The target is a DUF1499 domain-containing protein from Gammaproteobacteria, possibly a single domain of it. The binding site consists mostly of loops, with several strand residues and a little helix.

Target sequence: MGILAGRRPKYLGARDGKLAPCSWKPNCVSSQSEGRHFIKPMQFNYEPSVAWAKLKAILGSMPGVNIVANDGFYLHAECSSSVLGFVDDLELLLIPEEKICHIRSAARLGLSDLGVNRKRANFIRQRFDQ

The binder is an antibody Fv, numbered sequentially along each chain, which starts as: VH: QVQLQQSGPRLVRPSQTLSLTCAISGDSVSGKFIAISWIRQSPSRGLEWLGRTLIGDWIANYYAVSVKSRITVNPDTSRNQFTLQLNSVTPEDTALYYCARIALDLETKKISFYWGQGTLVTVSS VL: QSALTQPASVSGSPGQSITISCTGTSSEVRKNNGVSWYQQHPDKAPKVLLYDDSKRPSGVSSRFSGSKSGNTASLTISGLQAEDQADYHCSSRLRPDLDVFGGGTKLTVL

Modelled complex:
Amino acid sequence: MGILAGRRPKYLGARDGKLAPCSWKPNCVSSQSEGRHFIKPMQFNYEPSVAWAKLKAILGSMPGVNIVANDGFYLHAECSSSVLGFVDDLELLLIPEEKICHIRSAARLGLSDLGVNRKRANFIRQRFDQ
Amino acid sequence: QVQLQQSGPRLVRPSQTLSLTCAISGDSVSGKFIAISWIRQSPSRGLEWLGRTLIGDWIANYYAVSVKSRITVNPDTSRNQFTLQLNSVTPEDTALYYCARIALDLETKKISFYWGQGTLVTVSS
Amino acid sequence: QSALTQPASVSGSPGQSITISCTGTSSEVRKNNGVSWYQQHPDKAPKVLLYDDSKRPSGVSSRFSGSKSGNTASLTISGLQAEDQADYHCSSRLRPDLDVFGGGTKLTVL
């Protein structure tokens, strides 16, 4: 087993309204993917800045979530367990003209995430829809 | 019974490399998510985290910014051993060095915690 | 100066309850970061008492309990005993590459 650096992946970020695709590994969910990786985006019908503030408040309440980049309507957070410190990368991309916020949540390393990224994304969307 | 046995020299000269090994017995890495941390303790700084090796499907290292340019942890999962190397030491690196293990058993979901006995390393001429 | 602040010392009598605080003091500290607590007797390695604010590992007495409100975590020791005299440390992971410890609290049992 080789040693991989747990560094922030360089493919993170938004490019032309898109987040990075998921690989074949069962450790990633994205609202811009198809099939088993798919998760619904957050949808809203009010001011984008209000939706964005709500999303940031939700992330601020979540254990182990640390926002590391926030530029306009794009955000990257590192999500780690308080005990072991395994890291997932969470990204939000709000498209104001479509009133949708896309989400990608993926394990930084490894094959399986034990369903953690799907649970996180679902939790965020459910809190957002309340 | 799980034990963390630390070994390595107790006196290191400035500019040399400090090398410490943490050997774990009584448990394996199989079927677990594991974090091995190195922490040091001194009167002037208290407890200070140096780095962490995460073991799941892959191995990943994270190092504290304060030592990132000088530190390497070499895991040997087949022998359940983890070696800390800290290059270019100065007297400010004098401390009691600990390794610590946290493991999540994927079958039972139980979390276990163990600390090594500590190794006092003095850096002086 | 640590990003987590603890009182330097606390004291109590046998049978009493005492509480040790651990407060985040830097802009990087967030109220939702999990806090761990350690007990350290002289010349011994630290021992984990609590993780994720309030969870006890197997074998840790229920006399040790934890809570968190805002950026302040608290360790409570009930039914204080002479053997509880030790140093107590809190810690939190602020980022994947940054774990921090509080400065420690010396508990004296009178």
């Amino acid at each position: 087993m080789g040693i991989l650096a747990g560094r922030r992946p360089k493919y993170l970020g938004a490019r032309d309204g898109k987040l990075a695709p998921c690989s074949w590994k069962p450790n990633c969910v994205s609202s811009q993917s198809e099939g088993r990786h798919f998760i619904k985006p957050m949808q809203f019908n009010y001011e984008p800045s209000v939706a964005w503030a709500k999303l940031k408040a939700i992330l601020g309440s979540m254990p182990g979530v640390n926002i590391v980049a926030n530029d306009g309507f794009y955000l990257h957070a590192e999500c780690s367990s308080s005990v072991l410190g395994f890291v997932d990368d969470l990204e939000l991309l709000l498209i104001p003209e479509e009133k949708i916020c896309h989400i990608r949540s993926a394990a930084r390393l490894g094959l399986s995430d034990l369903g953690v990224n799907r649970k996180r994304a679902n939790f965020i969307r459910q809190r957002f829809d309340q | 019974q799980v034990q963390l046995q630390q070994s390595g020299p107790r006196l290191v000269r400035p500019s040399q490399t400090l090398s410490l090994t943490c050997a774990i017995s009584g448990d394996s890495v199989s079927g677990k998510f594991i974090a091995i941390s190195w922490i040091r303790q001194s009167p002037s700084r208290g407890l200070e985290w140096l780095g962490r090796t995460l073991i799941g499907d892959w191995i990943a290292n994270y190092y504290a910014v304060s030592v990132k340019s000088r530190i390497t942890v070499n895991p040997d999962t087949s022998r359940n051993q983890f070696t800390l190397q800290l290059n270019s030491v100065t007297p400010e690196d004098t401390a009691l060095y600990y390794c610590a293990r946290i493991a999540l058993d994927l079958e039972t979901k139980k979390i276990s915690f163990y600390w090594g006995q500590g190794t006092l390393v003095t850096v002086s001429s | 100066q640590s990003a987590l602040t603890q009182p330097a010392s606390v004291s109590g009598s046998p049978g009493q309850s005492i509480t040790i605080s651990c407060t985040g003091t830097s802009s990087e500290v967030r109220k939702n970061n999990g806090v761990s607590w350690y007990q350290q007797h002289p010349d011994k390695a630290p021992k984990v008492l609590l993780y994720d604010d309030s969870k006890r590992p197997s074998g840790v007495s229920s006399r040790f309990s934890g809570s968190k409100s805002g950026n302040t975590a608290s360790l409570t020791i009930s039914g204080l005993q002479a053997e509880d005299q030790a140093d107590y440390h809190c810690s939190s992971r602020l980022r994947p590459d940054l774990d921090v410890f509080g400065g420690g609290t010396k508990l004296t049992v009178l």

All structures here are predictions, and every effect on binding is computed from them rather than measured. Each variant is built on the best design so far, called the template, and compared with it.

Light-chain Asp52, in CDR-L2, hydrogen-bonds to target Ser82. Is predicted binding increased, decreased or unchanged by Asp52Glu?

Result: Essentially unchanged, and the template stays. Glu52 loses the hydrogen bond and only grazes target Ser81, Ser82 and Val83. That bond may matter little, or new contacts elsewhere, such as heavy-chain Lys109 against target Leu114, may offset its loss.

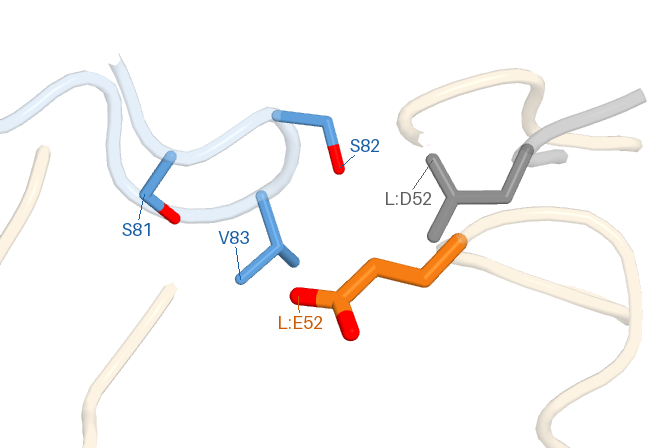
Light-chain Asp52Glu is shown with the old side chain in gray, the new one in orange, and target Ser81, Ser82 and Val83 in blue. Throughout, dashed lines are the polar contacts of just the one model drawn; some don't hold up in repeat predictions, and the text doesn't count them.

Light-chain Arg93, in CDR-L3, hydrogen-bonds to the backbone of target Ser81, Ser82 and Val83 and rests against Gly85. What does Arg93Thr, combined with light-chain Asp52Glu, do to the modelled strength of the complex?

Result: Weakens it greatly, and no reliable pose emerges. Since Asp52Glu alone is neutral, Arg93Thr is the likely cause. Threonine probably cannot reach the backbone that arginine's long side chain holds.

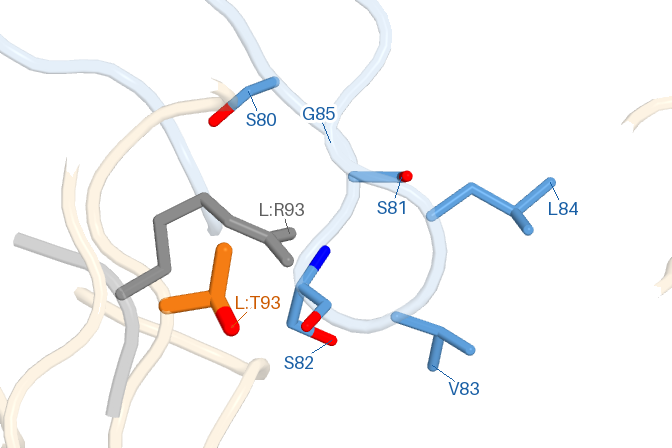
Light-chain Arg93Thr is overlaid on the template's pose beside target Ser80 through Gly85.

Light-chain Asn32, in CDR-L1, hydrogen-bonds to the backbone of target Gly60 and Met62. How would you expect Asn32Thr to affect complex formation?

Result: Complex formation is predicted to be disfavoured. The variant cannot be placed with confidence, so any reason is tentative. Threonine branches close to the backbone and may fit this loop poorly.

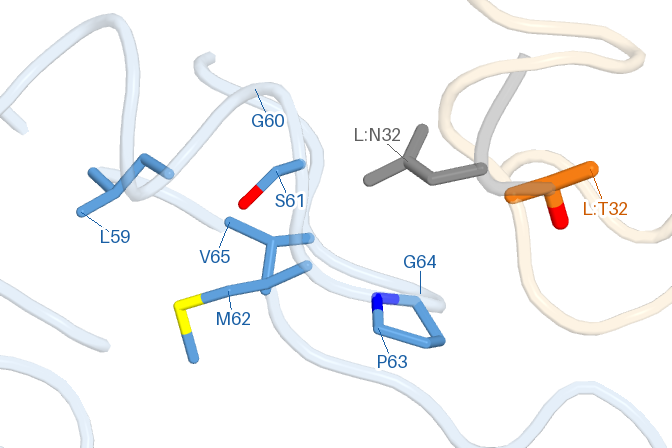
Light-chain Asn32Thr is overlaid on the template's pose beside target Leu59 through Val65.

Heavy-chain Ile102, in CDR-H3, sits against target Val83 and Leu84, while light-chain Leu94, in CDR-L3, just brushes target Asn66. Is predicted binding tighter or looser after heavy-chain Ile102Leu with light-chain Leu94Glu?

Result: Looser, and neither substitution is kept. The pose is uncertain, and this variant cannot separate the altered hydrophobic shape from the added negative charge.

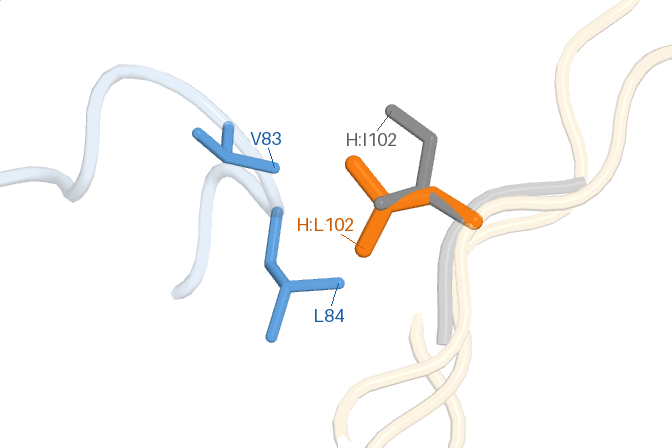
Heavy-chain Ile102Leu is overlaid on the template's pose beside target Val83 and Leu84.

Heavy-chain Leu54, in CDR-H2, lies against target Gly85 and Phe86. Which word describes the predicted binding consequence of Leu54Tyr?

Result: Decline. The drop is large, with no dependable pose to inspect. Glycine lets a partner come very close to the target's backbone, and there may be no room here for a rigid aromatic ring.

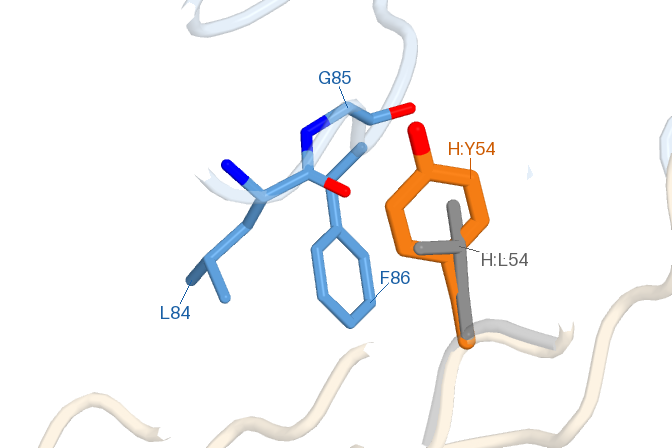
Heavy-chain Leu54Tyr is overlaid on the template's pose beside target Leu84, Gly85 and Phe86.

Heavy-chain Phe33, in CDR-H1, makes hydrophobic contact with target Phe86 and Leu114. What verdict would you give Phe33Lys?

Result: Favourable; predicted binding goes up, and this variant becomes the template. Lys33 gives up target Leu114 but stays against Phe86 and adds a hydrogen bond to the Ser112 backbone. Heavy-chain Asp57 also gains a salt bridge with target Lys25. Lysine probably suits the spot because its hydrocarbon stem can cover a ring while its amine reaches a backbone carbonyl.

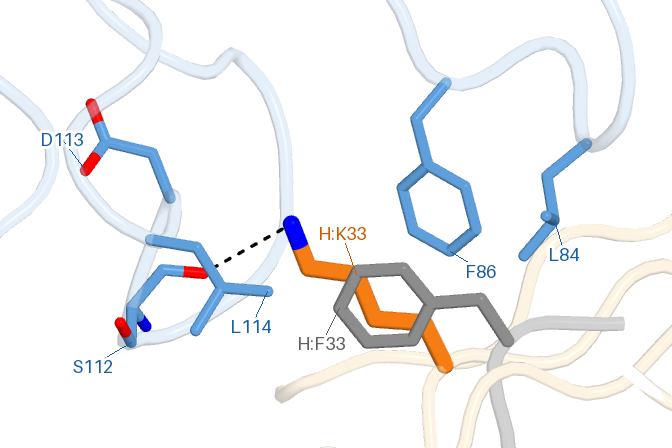
Heavy-chain Phe33Lys is shown with target Leu84, Phe86 and Ser112 through Leu114.

Heavy-chain Ile102 still contacts target Val83 and Leu84. Would you classify predicted binding after Ile102Thr as increased, decreased or unchanged?

Result: About unchanged, so isoleucine stays. The smaller threonine keeps target Leu84 but loses Val83, while light-chain Asn32 gains contacts with target Ser61 and Pro63. Reaching Val83 from this position appears dispensable.

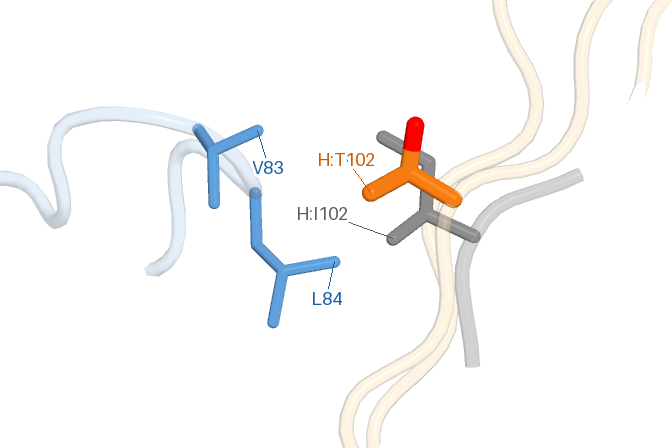
Heavy-chain Ile102Thr is shown with target Val83 and Leu84.

What does heavy-chain Ile102Met, facing the same two target residues, do to the modelled strength of the complex?

Result: Nothing notable, and it is not adopted. Methionine touches both Val83 and Leu84 on the target, as isoleucine does. This tolerance suggests, without proving, that light-chain Leu94Glu accounts for the decline of the earlier variant containing heavy-chain Ile102Leu.

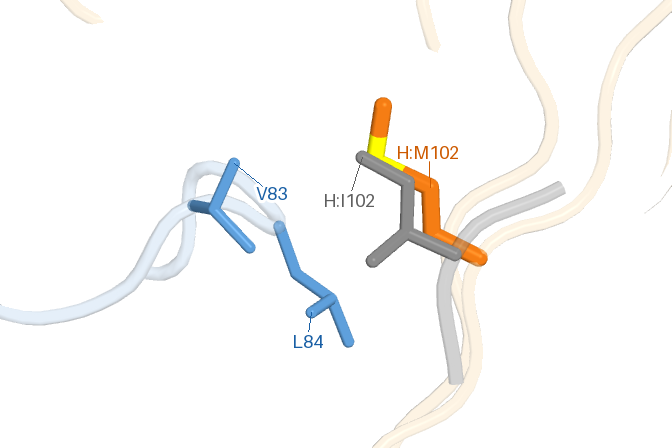
Heavy-chain Ile102Met is shown with target Val83 and Leu84.

Heavy-chain Asp57, in CDR-H2, forms a salt bridge with target Lys25, hydrogen-bonds to the Gly110 backbone and nestles against Gly110 and Leu111. What do you predict for complex formation after Asp57Gly?

Result: It is predicted to be disfavoured. Gly57 loses these contacts and only skims target Met1. Heavy-chain Gly56 picks up a backbone hydrogen bond with target Gly110, which apparently cannot replace the aspartate's charge pairing and packing.

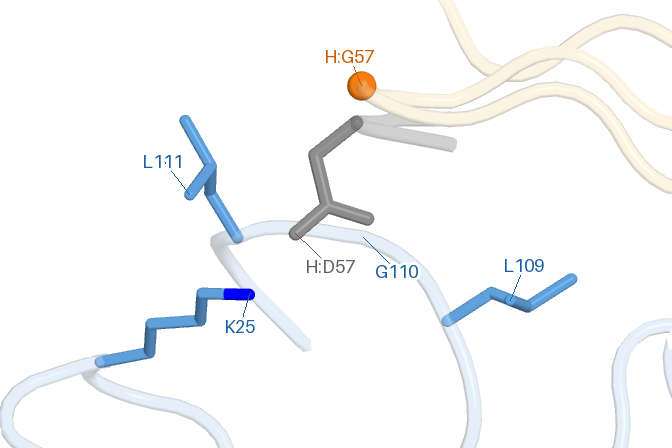
Heavy-chain Asp57Gly is shown with target Lys25 and Leu109 through Leu111.

Heavy-chain Ile34, in CDR-H1, has only marginal contact with target Leu84 and Phe86. Is binding expected to be tighter or looser than the template's when Ile34Thr accompanies heavy-chain Asp57Gly?

Result: Looser, so the template stands. Thr34 remains as peripheral as isoleucine, and Gly57 again lacks the salt bridge to target Lys25. Losing the aspartate is probably enough to explain the decline.

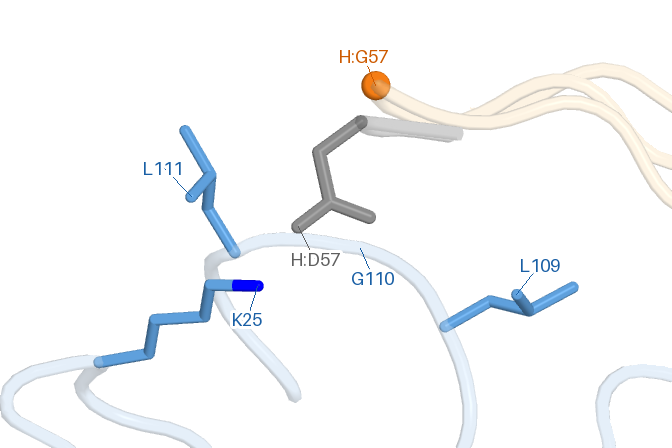
Heavy-chain Asp57Gly, from the paired variant, is shown with target Lys25 and Leu109 through Leu111.

Heavy-chain Asn61, in CDR-H2, shares a backbone-to-backbone hydrogen bond with target Leu4. What is the computed binding consequence of Asn61His?

Result: None. His61 makes the same kind of bond with target Gly6 instead, and the template is retained. A contact made through the main chain plausibly depends little on the side chain.

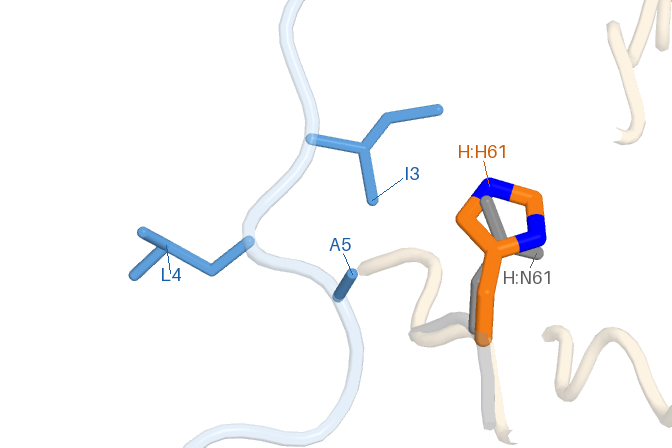
Heavy-chain Asn61His is shown with target Ile3, Leu4 and Ala5.

Heavy-chain Trp58, in CDR-H2, leans on target Gly2, and heavy-chain Ile111, in CDR-H3, scarcely reaches target Val83. What is your verdict on Trp58Gly with Ile111Tyr?

Result: Favourable; predicted binding rises, and both substitutions enter the template. Tyr111 presses against target Val83 and Leu84, while Gly58 only brushes target Leu109. Heavy-chain Ile59 and Asn61 lose their backbone bonds to target Leu4. Better coverage of the hydrophobic pair by the tyrosine ring is a plausible reason, but neither substitution is tested alone.

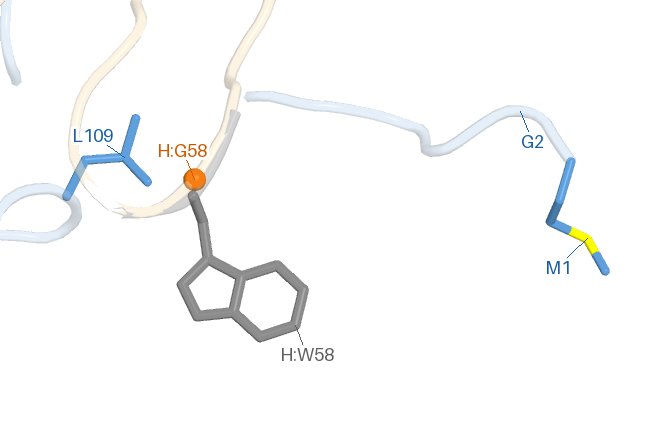
Heavy-chain Trp58Gly is shown with target Met1, Gly2 and Leu109.

Heavy-chain Arg52, in CDR-H2, lightly touches target Leu84 and Gly85, and light-chain Arg93 still bonds to the backbone of target Ser81 through Val83. Is predicted binding increased, decreased or unchanged by heavy-chain Arg52Ile with light-chain Arg93Gln?

Result: Greatly decreased. Gln93 bonds to the target's Gly85 backbone in place of the arginine's network, and Ile52 hardly meets target Leu84. Both variants that replace light-chain Arg93 fall sharply, which suggests that its reach and hydrogen-bond donors matter, though Arg52Ile may contribute here.

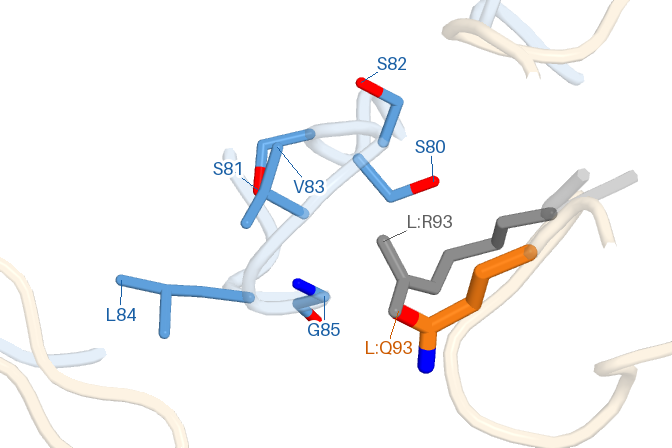
Light-chain Arg93Gln is shown with target Ser80 through Gly85.

In the current template, light-chain Asn32 no longer hydrogen-bonds to the target and merely grazes its Pro63 and Gly64. What does Asn32Leu do to the modelled strength of the complex?

Result: Strengthens it, and the variant becomes the template. Leu32 itself makes only faint contact with target Pro63. However, light-chain Lys31 trades a bond to the target's Val65 backbone for packing against Ser61 and Pro63, and heavy-chain Arg52 settles against target Gly85. The gain may be indirect, with leucine allowing a loop arrangement that threonine, tried on an earlier template, does not.

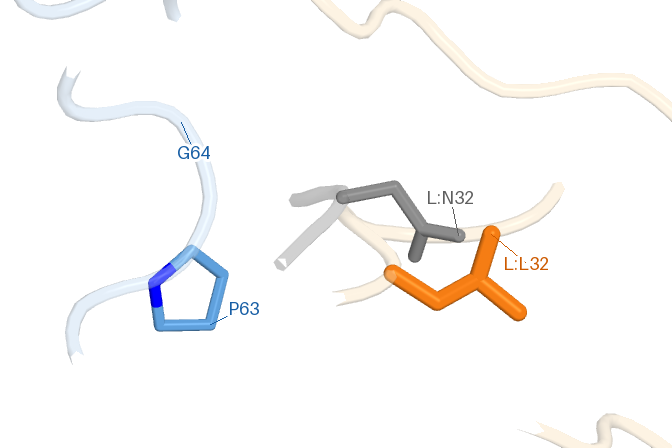
Light-chain Asn32Leu is shown with target Pro63 and Gly64.

Light-chain Lys31, in CDR-L1, now lies along target Ser61 and Pro63. What outcome do you predict for complex formation after Lys31Ile?

Result: It is predicted to be largely unaffected, and lysine stays. Isoleucine covers the same two residues, suggesting that this contact relies on hydrocarbon surface more than charge.

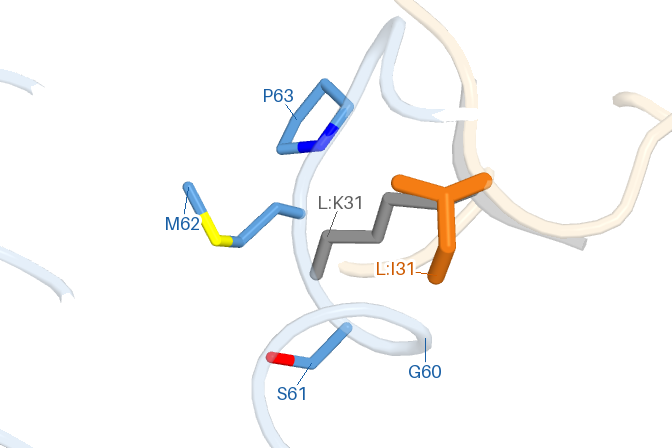
Light-chain Lys31Ile is shown with target Gly60 through Pro63.

The best design overall carries heavy-chain Phe33Lys, Trp58Gly and Ile111Tyr with light-chain Asn32Leu, and its predicted binding is far better than that of the start.

Final sequence: VH: QVQLQQSGPRLVRPSQTLSLTCAISGDSVSGKKIAISWIRQSPSRGLEWLGRTLIGDGIANYYAVSVKSRITVNPDTSRNQFTLQLNSVTPEDTALYYCARIALDLETKKYSFYWGQGTLVTVSS VL: QSALTQPASVSGSPGQSITISCTGTSSEVRKLNGVSWYQQHPDKAPKVLLYDDSKRPSGVSSRFSGSKSGNTASLTISGLQAEDQADYHCSSRLRPDLDVFGGGTKLTVL

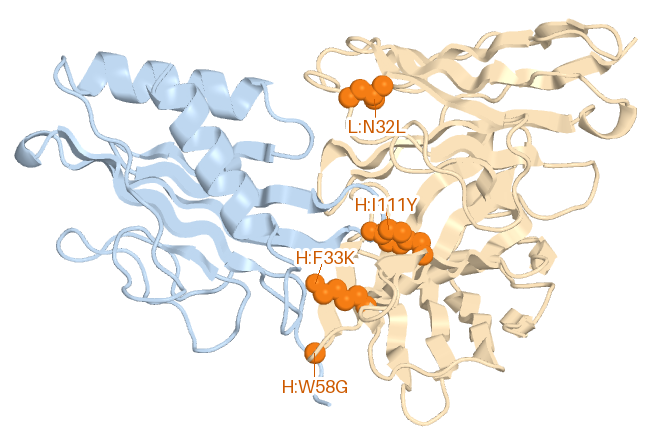
The final complex is shown with the target in pale blue, the binder in pale orange, and side chains that differ from the start as orange spheres.

The predictions favour a binder that surrounds target Val83 and Leu84 with nonpolar and aromatic side chains, here heavy-chain Ala35, Ile102, Leu104, Tyr111 and Phe113 and light-chain Tyr51. Heavy-chain position 102 also accepts threonine or methionine, and the gain with Tyr111 is seen only alongside heavy-chain Gly58. Next to this patch, leucine at heavy-chain 54 suits target Gly85 and Phe86.

Around that core, they favour well-placed charged groups: light-chain Arg93 for the backbone of target Ser81 and Ser82, heavy-chain Asp57 for target Lys25, and heavy-chain Lys33 to span target Phe86 and the Ser112 backbone. Near target Pro63, leucine is preferred at light-chain 32, and either lysine or isoleucine serves at light-chain 31. The changes to avoid, on these predictions, are tyrosine at heavy-chain 54, glycine at heavy-chain 57, threonine at light-chain 32, shorter replacements for light-chain Arg93 and, less certainly, glutamate at light-chain 94.